# Reading a helical minibinder's interface with a Bacillales N-acetyltransferase domain

The target is an N-acetyltransferase domain-containing protein from Bacillales.

Target sequence: MSERNRLAERTEAIERSEIAYTLDRMEAIRDRPGNPEGIEILRVGGALCIYSRTMPWPGFNTVKGLRSSDADTLEEIIEFYRARGRKPLFELVPGVVDQELMKRLTALGFSQTGFHTSMAMTTGVGAALHSAPLADKLEIRSLCEDEFELYATVHCRSFGLPDDGIPPVAANNRVLYDRPGWKFYLALWEGQLAGAAVSHRNGEIASLTFAATLPDYRGLGIHAALLRTRVGEAFADDCELVVGQCAFGSQSHRNMERIGMSVGYVRASWSER

Starting binder sequence: MKFEISEDDLKNMSKDELRKAYEIMVRYIDFIAELFENGGITPEDFKEVQEMFKEMEERLKKFQ

Modelled complex:
């Protein structure tokens, strides 16, 4: 198999993993009694189209998995969102989308408005880095089923968002607890809630789907420890690939590189002008 | 779109409209935090989200 074929397979594996955890999460939330977030999922060709009634922002109304062969589906996809009062965000992965599809999107009134970085690490690379012992004051452990309000507290407070979000965040994440592949972590510093993280395993690929550290506990290496813990467990469970996401050039990006991850690709976000 | 909220929109909302918008927006926090953490929202856009929540809370207090 040529080097180009191996790189293409890795690119597709990264994208497949990101789609898998997103789809599984959206299905779990949709399947809550009464579908409280109004989730709808449409597959058109290779594209996965996600819609939420309660979450109108383009980042929650995304199209993933688009291929050059899907150019004839773009108008159907756009109409799905327009009929629901939304504007889609198209996520375009290099190597699977060609210039002709981008020209078609341009003709339909879309342009690139952002970048989104996917990080990856293959098994055997930097394995010793993942085995570093935790600081004496730091405990990282699995979340218990009755601790989703603690988990949700990390979401709200780590990002300066209202505590009124704790109940709905807990409810939307609790439904993942028993689903295959999901693992939730708490970080405790001297017994106090300090951070949280999540991973999702799909076959031989693990996605690092979320991590955050409460403001009063930053600068203590907790984010890096949560990264190392999840990577170490993935490789101990015979995963071949670990995937994460970050803002290019951010502290999270630097932390991921420090443990042995590297940029897999940078996808383009395309929005209606 | 009704849920794309500007500062001018906030200034003109009734109490009922504002409370409904706020209740919808607090449900976003799960996904907004994830989008910011994984690089799906710029720091500038995220700051606007934080400021919008604060503005909504302040205006809701004025109706009490």
């Amino acid at each position: 198999m040529s080097e180009r074929n191996r790189l293409a397979e890795r690119t597709e594996a990264i994208e497949r993993s990101e789609i898998a955890y997103t789809l599984d999460r959206m299905e779990a939330i949709r399947d809550r009694p009464g579908n409280p977030e109004g989730i709808e999922i449409l597959r058109v060709g290779g594209a996965l189209c996600i819609y939420s009634r309660t979450m109108p922002w383009p980042g929650f109304n995304t199209v993933k998995g688009l291929r050059s062969s899907d150019a004839d589906t773009l108008e159907e996809i756009i109409e799905f969102y327009r009929a629901r009062g939304r504007k889609p965000l198209f996520e375009l992965v290099p190597g699977v989308v060609d210039q002709e599809l981008m020209k078609r999107l341009t003709a339909l009134g879309f342009s690139q408005t952002g970048f989104h970085t996917s990080m990856a690490m293959t098994t055997g690379v930097g394995a010793a880095l993942h085995s570093a012992p935790l600081a004496d004051k730091l405990e990282i452990r699995s979340l218990c089923e009755d601790e989703f309000e603690l988990y949700a507290t990390v979401h709200c407070r780590s990002f300066g968002l209202p505590d009124d979000g704790i109940p709905p965040v807990a409810a939307n994440n609790r439904v993942l607890y028993d689903r295959p592949g999901w693992k939730f972590y708490l970080a405790l510093w001297e017994g106090q809630l300090a951070g949280a993280a999540v991973s999702h395993r799909n076959g031989e690929i693990a996605s690092l789907t979320f991590a955050a550290t409460l403001p009063d506990y930053r600068g203590l290496g907790i984010h890096a420890a949560l990264l190392r813990t999840r990577v170490g467990e993935a490789f101990a469970d015979d995963c071949e690939l670990v995937v994460g996401q970050c803002a290019f050039g951010s502290q999270s990006h630097r932390n991921m590189e420090r443990i042995g991850m590297s940029v897999g690709y940078v996808r383009a976000s395309w929005s209606e002008r | 779109m009704k849920f794309e909220i500007s500062e001018d929109d906030l200034k003109n909302m009734s109490k009922d409209e504002l409370r409904k918008a706020y209740e919808i927006m607090v449900r976003y926090i799960d996904f907004i935090a994830e989008l910011f953490e994984n690089g799906g929202i710029t720091p500038e856009d995220f700051k606007e989200v934080q400021e919008m929540f604060k503005e909504m809370e302040e205006r809701l207090k004025k109706f009490q």

Every structure and every outcome below is computed by a prediction model rather than measured in an assay, so whether any of these designs really binds is unknown.

## 1. D30Q

With D30Q, predicted binding comes out about equal to the baseline, here the starting design, which stays in place. Residue 30 sits in the binder's second helix. Asp30 forms a salt bridge with the target's Arg25, packs against Val169 and hydrogen-bonds to Asn173. Gln30 gives up the salt bridge but hydrogen-bonds to the target's Asn172 and packs against it, while its backbone hydrogen-bonds to His155. A likely reading is that the new polar contacts make up for the lost charge pair.

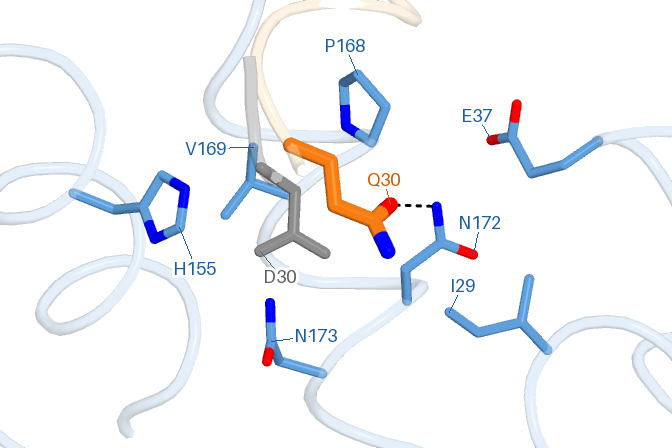
Close-up of D30Q, with the old side chain in gray, the new one in orange and target residues including Asn172, Asn173 and His155 in blue. In every panel, a dashed line is a polar contact in that particular model; a bond that most other predictions lack is treated as absent in the text.

## 2. Y22H

Judged against the baseline, the Y22H variant's predicted hold on the target is neither firmer nor looser, and the baseline is unchanged. Tyr22 lies near the start of helix 2, where it packs against the target's Asp164 and hydrogen-bonds to it. His22 keeps the packing but not the hydrogen bond. Elsewhere, the binder's Tyr28 stops touching the target's Phe60. Since the outcome barely moves, that one hydrogen bond probably contributes little by itself.

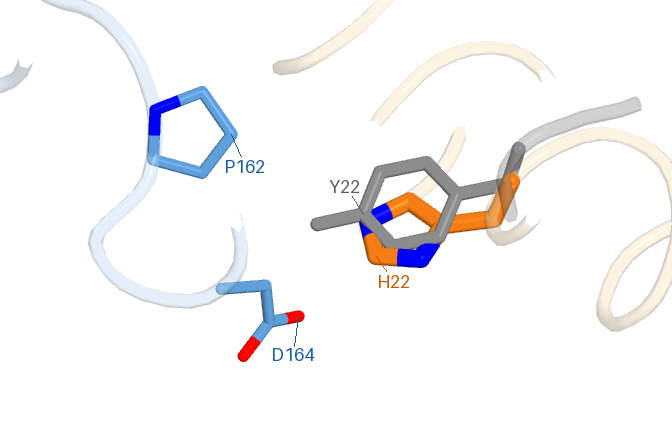
Close-up of Y22H beside the target's Pro162 and Asp164.

## 3. Y22D

With Y22D, the binder is expected to bind less tightly, so the baseline stays. The position is the same as in the previous step, but the chemistry is reversed. Tyr22 offers the target's Asp164 a ring to pack against and a hydrogen bond; Asp22 offers a second negative charge close by. The binder's Tyr28 again loses its contact with Phe60, but it does so with His22 too, at no predicted cost. The likelier cause is therefore repulsion between the two acids.

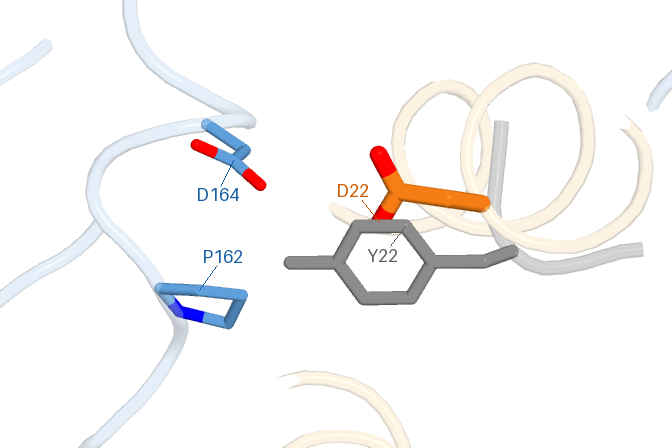
Close-up of Y22D beside the target's Pro162 and Asp164.

## 4. I29V + N38T + F46Y

It is through I29V + N38T + F46Y that the binder is modified, and its predicted affinity for the target falls a long way; none of the three is kept. Ile29, in helix 2, packs against the target's Cys156, Leu161, Pro162 and Val169. The smaller Val29 loses Pro162 and picks up Gly165. Asn38, at the far end of that helix, makes backbone hydrogen bonds to His116 and Cys246 that are gone with Thr38, which only packs against Gln245. In helix 3, Tyr46 gains a hydrogen bond to the backbone of Phe159 but loses Leu161. The lost backbone pairing may matter, but the step cannot separate the three mutations.

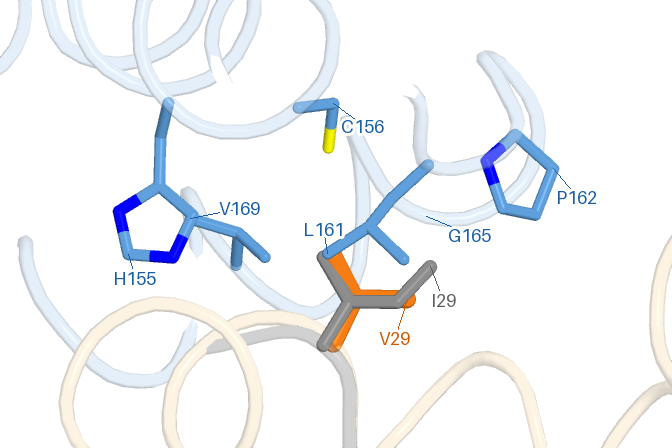
Close-up of I29V among target residues including Cys156, Leu161, Pro162 and Val169.

## 5. F46I

With F46I, predicted binding comes out about equal to the baseline, which is retained. Phe46 reaches from helix 3 to pack against the target's Phe159 and Leu161. Ile46 only grazes Phe159. Other contacts thin out as well: the binder's Tyr28 and Ile32 leave Phe60, and Glu57 leaves Pro162, while Val26 gains Pro168. On contacts alone a weaker result would seem natural, so they do not explain this one. Perhaps a greasy side chain of either shape is enough here.

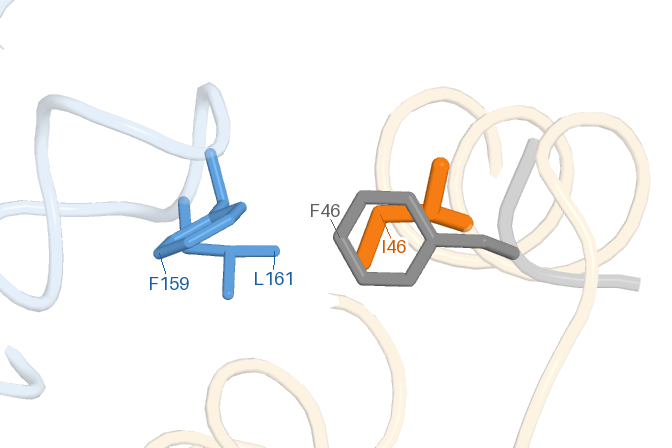
Close-up of F46I beside the target's Phe159 and Leu161.

## 6. I32Q + F46R + F53M

Judged against the baseline, the I32Q + F46R + F53M variant's predicted hold on the target is far looser, and the baseline stands. In the baseline, all three positions present hydrophobic side chains: Ile32 packs against the target's Phe60, Phe46 against Phe159 and Leu161, and Phe53 against Leu161 and Pro162. The variant has no reliably predicted placement on the target, so there are no new contacts to read. Putting a polar and a charged side chain into greasy surroundings is a plausible cause, though the share of each mutation is unknown.

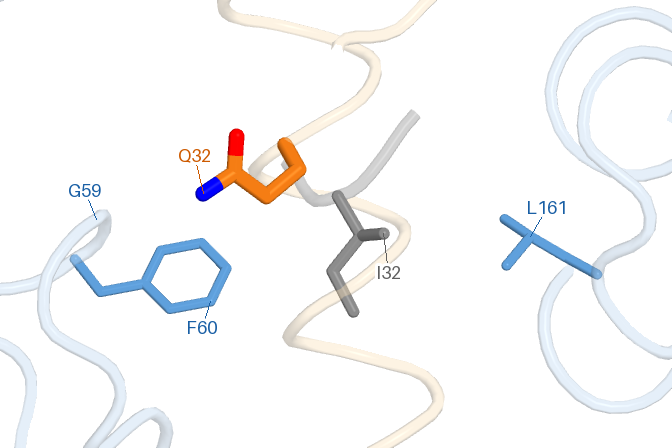
Close-up of I32Q near the target's Gly59, Phe60 and Leu161.

## 7. E34Q

With E34Q, the binder is expected to bind more tightly, and E34Q becomes part of the baseline. Glu34, midway along helix 2, forms a salt bridge with the target's Arg25 and packs against Phe210. Gln34 keeps the packing, exchanges the salt bridge for a hydrogen bond to Arg25, and adds another to the backbone of Thr209. The binder's Glu37 also gains a hydrogen bond to the backbone of Ala211. The probable advantage is that a neutral amide can serve both the arginine and the neighboring backbone.

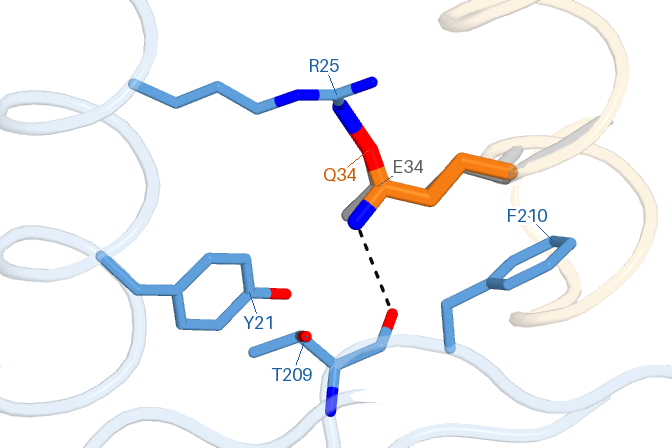
Close-up of E34Q with the target's Tyr21, Arg25, Thr209 and Phe210.

## 8. N38T

It is through N38T that the binder is modified, and its predicted affinity for the target holds steady; the baseline keeps Asn38. The Asn38 side chain hydrogen-bonds to the target's His116 and Gln245, and the residue's backbone pairs with His116 and Cys246. Thr38 loses the side-chain hydrogen bonds but retains both backbone ones and the packing against Gln245. The binder's Leu35 also comes to rest on Gly59. It seems that the backbone pairing does most of the work here, which leaves the side chain some freedom.

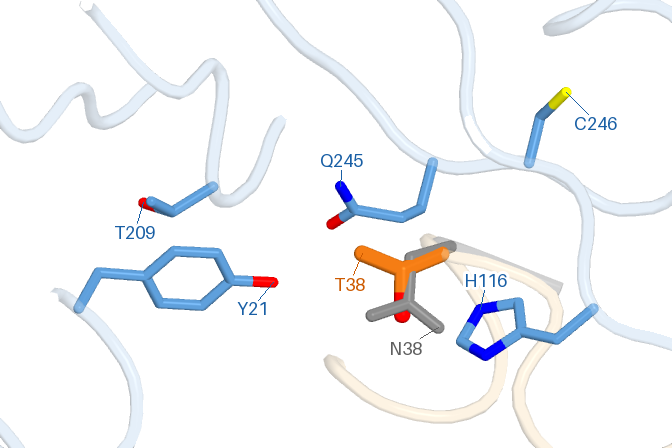
Close-up of N38T with target residues including His116, Gln245 and Cys246.

## 9. Y22W

With Y22W, predicted binding comes out about equal to the baseline, which does not change. Trp22 keeps Tyr22's hydrogen bond to the target's Asp164 and its packing there, and its larger ring system also covers Pro162. In exchange, the binder's Val49 loses Trp57 and Glu57 loses Pro162, although Glu57 also moves out of its unfavorable closeness to Asp164. The gains and losses plausibly cancel.

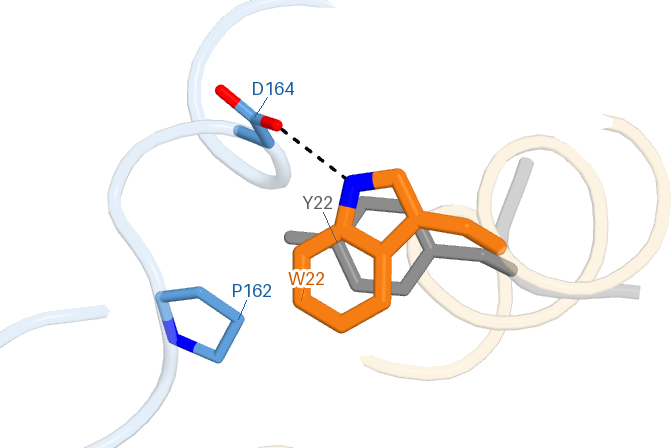
Close-up of Y22W beside the target's Pro162 and Asp164.

## 10. K2E + D30P + E37D

Judged against the baseline, the K2E + D30P + E37D variant's predicted hold on the target is far looser, and all three mutations are dropped. Lys2 has no steady contact, whereas Glu2 forms a salt bridge with the target's Arg86. Pro30 loses Asp30's salt bridge with Arg25 and its hydrogen bonds to His155, Asn172 and Asn173, keeping only packing against Pro168 and Val169. Asp37, one carbon shorter than Glu37, merely skims the strand residues that Glu37 packs against, and its hydrogen bond to Ala211 is gone. The losses at 30 and 37 probably outweigh the new salt bridge, but they cannot be ranked.

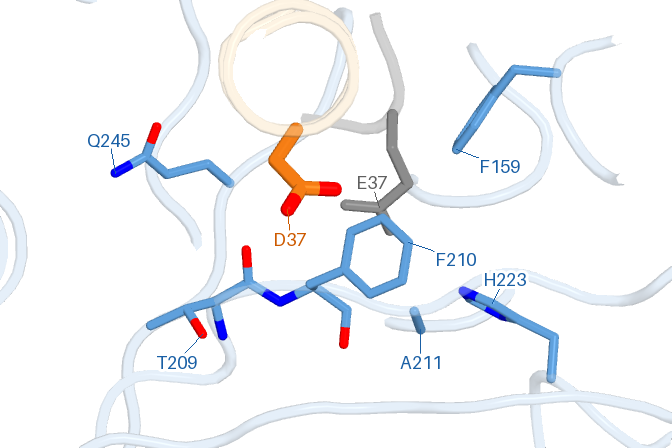
Close-up of E37D among target residues including Phe159, Phe210, Ala211 and Gln245.

## 11. Y28F

With Y28F, the binder is expected to bind just as tightly, and Tyr28 remains in the baseline. Tyr28 faces a target loop from helix 2, packing against Thr54 and Met55. Phe28 packs against Met55 and Pro56 instead. The binder's Leu35 gains Gly59, while Glu37 loses its hydrogen bond to Ala211. The mutation removes only a hydroxyl, which has no hydrogen bond to the target at this stage, so a small effect is unsurprising.

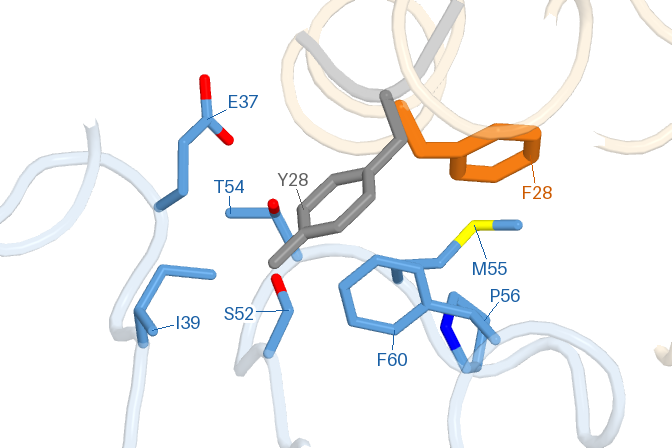
Close-up of Y28F with target residues including Thr54, Met55, Pro56 and Phe60.

## 12. A33Q + E37D + N38T

It is through A33Q + E37D + N38T that the binder is modified, and its predicted affinity for the target falls steeply, so the baseline is kept. Ala33 packs against the target's His155 and Phe159 from the middle of helix 2. Gln33 keeps those contacts and adds hydrogen bonds to His155, both side chain and backbone. Asp37 again makes only glancing contact where Glu37 packs, and Thr38 loses the backbone pairing with Cys246. Gln34 also loses Thr209 and Phe210. N38T alone is neutral in step 8, so suspicion falls on A33Q, E37D or the combination.

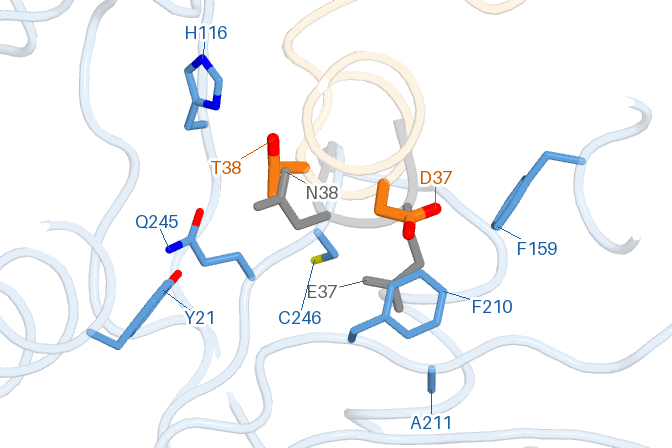
Close-up of N38T and E37D with target residues including His116, Phe210, Ala211 and Gln245.

## 13. F3M

With F3M, predicted binding comes out about equal to the baseline, which carries on with Phe3. This residue is in the loop leading into the binder, where Phe3 just brushes the target's Trp57. Met3 has no steady contact at all. Meanwhile the binder's Tyr28 moves onto Trp57 and Leu35 onto Gly59. With so little contact to lose, a neutral result is reasonable.

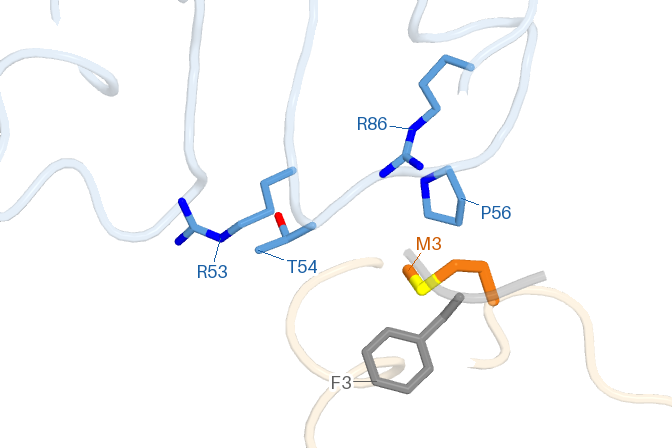
Close-up of F3M near the target's Arg53, Thr54, Pro56 and Arg86.

## 14. V26A + F31Y + A33R

Judged against the baseline, the V26A + F31Y + A33R variant's predicted hold on the target is far looser, and the baseline is untouched. All three sit in helix 2. Val26 packs against the target's Asp164, Phe31 against Arg25, Met26, Ile29 and Phe60, and Ala33 against His155 and Phe159. The prediction does not settle on a trustworthy position for the variant, so its contacts cannot be compared. A long, charged Arg33 where a small Ala fits is one plausible cause, but the other two mutations remain possible contributors.

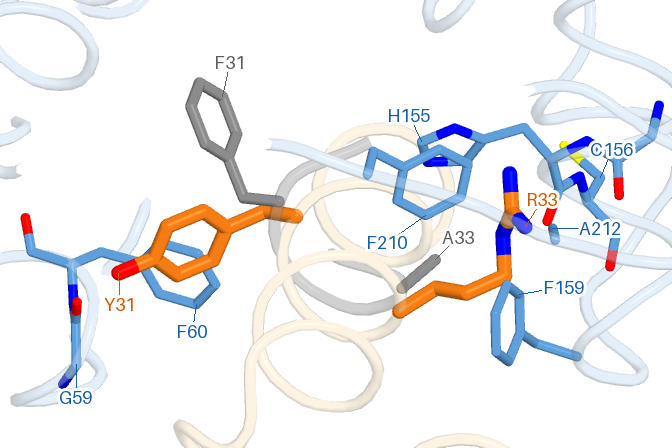
Close-up of F31Y and A33R, with the variant laid onto the earlier design's pose, near target residues including Phe60, His155 and Phe159.

## 15. I5L + I24S + R27A

With I5L + I24S + R27A, the binder is expected to bind more tightly, and all three mutations join E34Q in the baseline. Residue 5 has no steady target contact before or after, and residue 24 only skirts Thr54 in both forms. The visible change is at 27: Arg27 has a salt bridge with the target's Glu37, whereas Ala27 packs against Thr54. Nearby, the binder's Phe3 gains Pro56, and Tyr28 packs against Trp57 and hydrogen-bonds to it. A smaller residue 27 may allow this closer fit, but the three mutations are never tested apart.

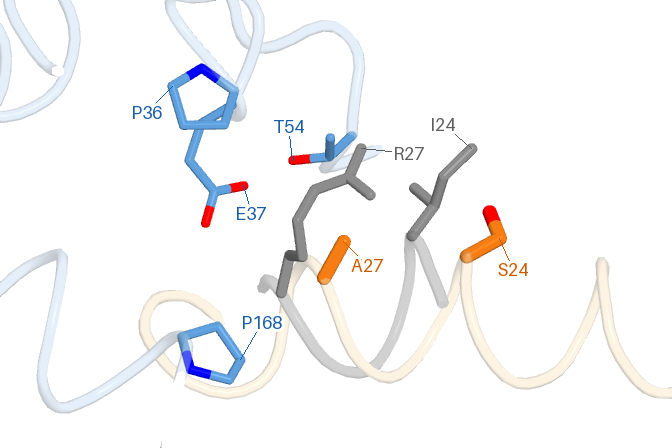
Close-up of R27A and I24S with the target's Pro36, Glu37, Thr54 and Pro168.

## 16. A33Q

It is through A33Q that the binder is modified, and its predicted affinity for the target drops sharply; Ala33 stays in the baseline. Ala33 packs against the target's His155 and Phe159. With Gln33 the model finds no dependable placement, so no replacement contacts can be described. The likeliest reason is size, perhaps with polarity: the longer amide side chain has to fit where a methyl group sits.

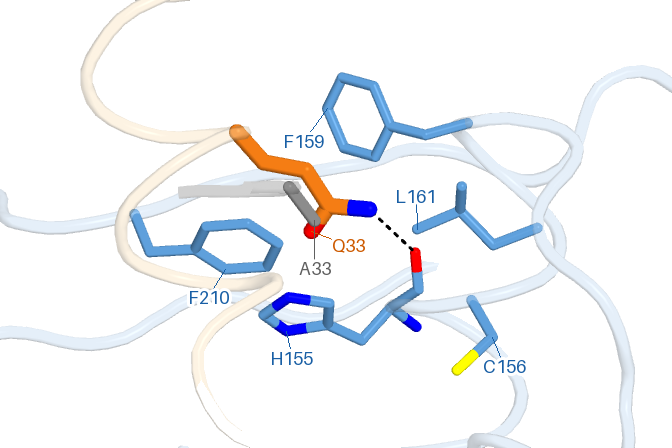
Close-up of A33Q with target residues including His155, Phe159 and Phe210.

## 17. D30P + N38T + F46Y

With D30P + N38T + F46Y, predicted binding comes out far weaker than for the baseline, and none of the three is adopted. Asp30's salt bridge with the target's Arg25 and its hydrogen bonds to Asn172 and Asn173 vanish; Pro30 packs against Pro168 and Val169. Thr38 only touches Gln245 lightly, without the backbone pairing. Tyr46 keeps Phe46's packing against Phe159 and Leu161. Proline tends to disrupt helices, which could explain the damage, but D30P is not isolated from F46Y.

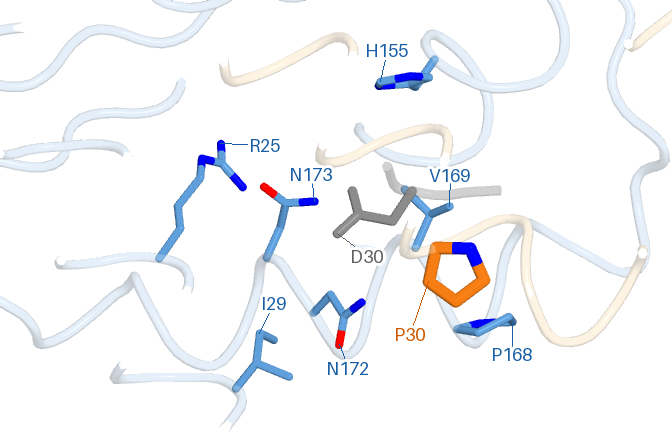
Close-up of D30P with target residues including Arg25, Val169, Asn172 and Asn173.

## The overall best design

The best design is the baseline from step 15, carrying I5L + I24S + E34Q + R27A, and it is predicted to bind better than the starting design.

Final binder sequence: MKFELSEDDLKNMSKDELRKAYESMVAYIDFIAQLFENGGITPEDFKEVQEMFKEMEERLKKFQ

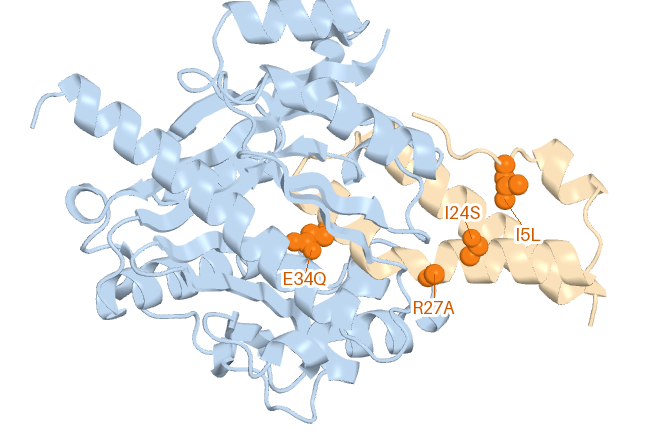
The whole final complex, with the target in pale blue, the binder in pale orange and the side chains that differ from the start as orange spheres.

## What this target wants from a binder

The predictions favor a binder whose second helix carries most of the interface, with helix 3 in support. Along helix 2, Ile29, Phe31 and Leu35 supply greasy packing against the target, and position 33 wants to stay small: Gln fails there alone, and Arg appears only in a failing combination.

Polar positions need matching rather than simply more charge. Position 34 favors Gln, which reaches both Arg25 and the backbone of Thr209. Position 30 accepts Asp or Gln, while Pro is best avoided, since both combinations containing it fail. Position 22, facing Asp164, tolerates Tyr, His or Trp but not Asp. Glu37 looks worth keeping, though its shortening to Asp is tested only alongside other mutations. At 38, Asn and Thr are equivalent alone; the backbone pairing with His116 and Cys246 seems the part to protect.

Near Thr54 and Trp57, a small Ala27 beside Tyr28 is favored, with the credit shared among three mutations. In helix 3, position 46 accepts Phe or Ile; Tyr and Arg there appear only in failing combinations, so their own effects remain open. Phe53 is a sensible hydrophobic to keep, but it too is never tested alone.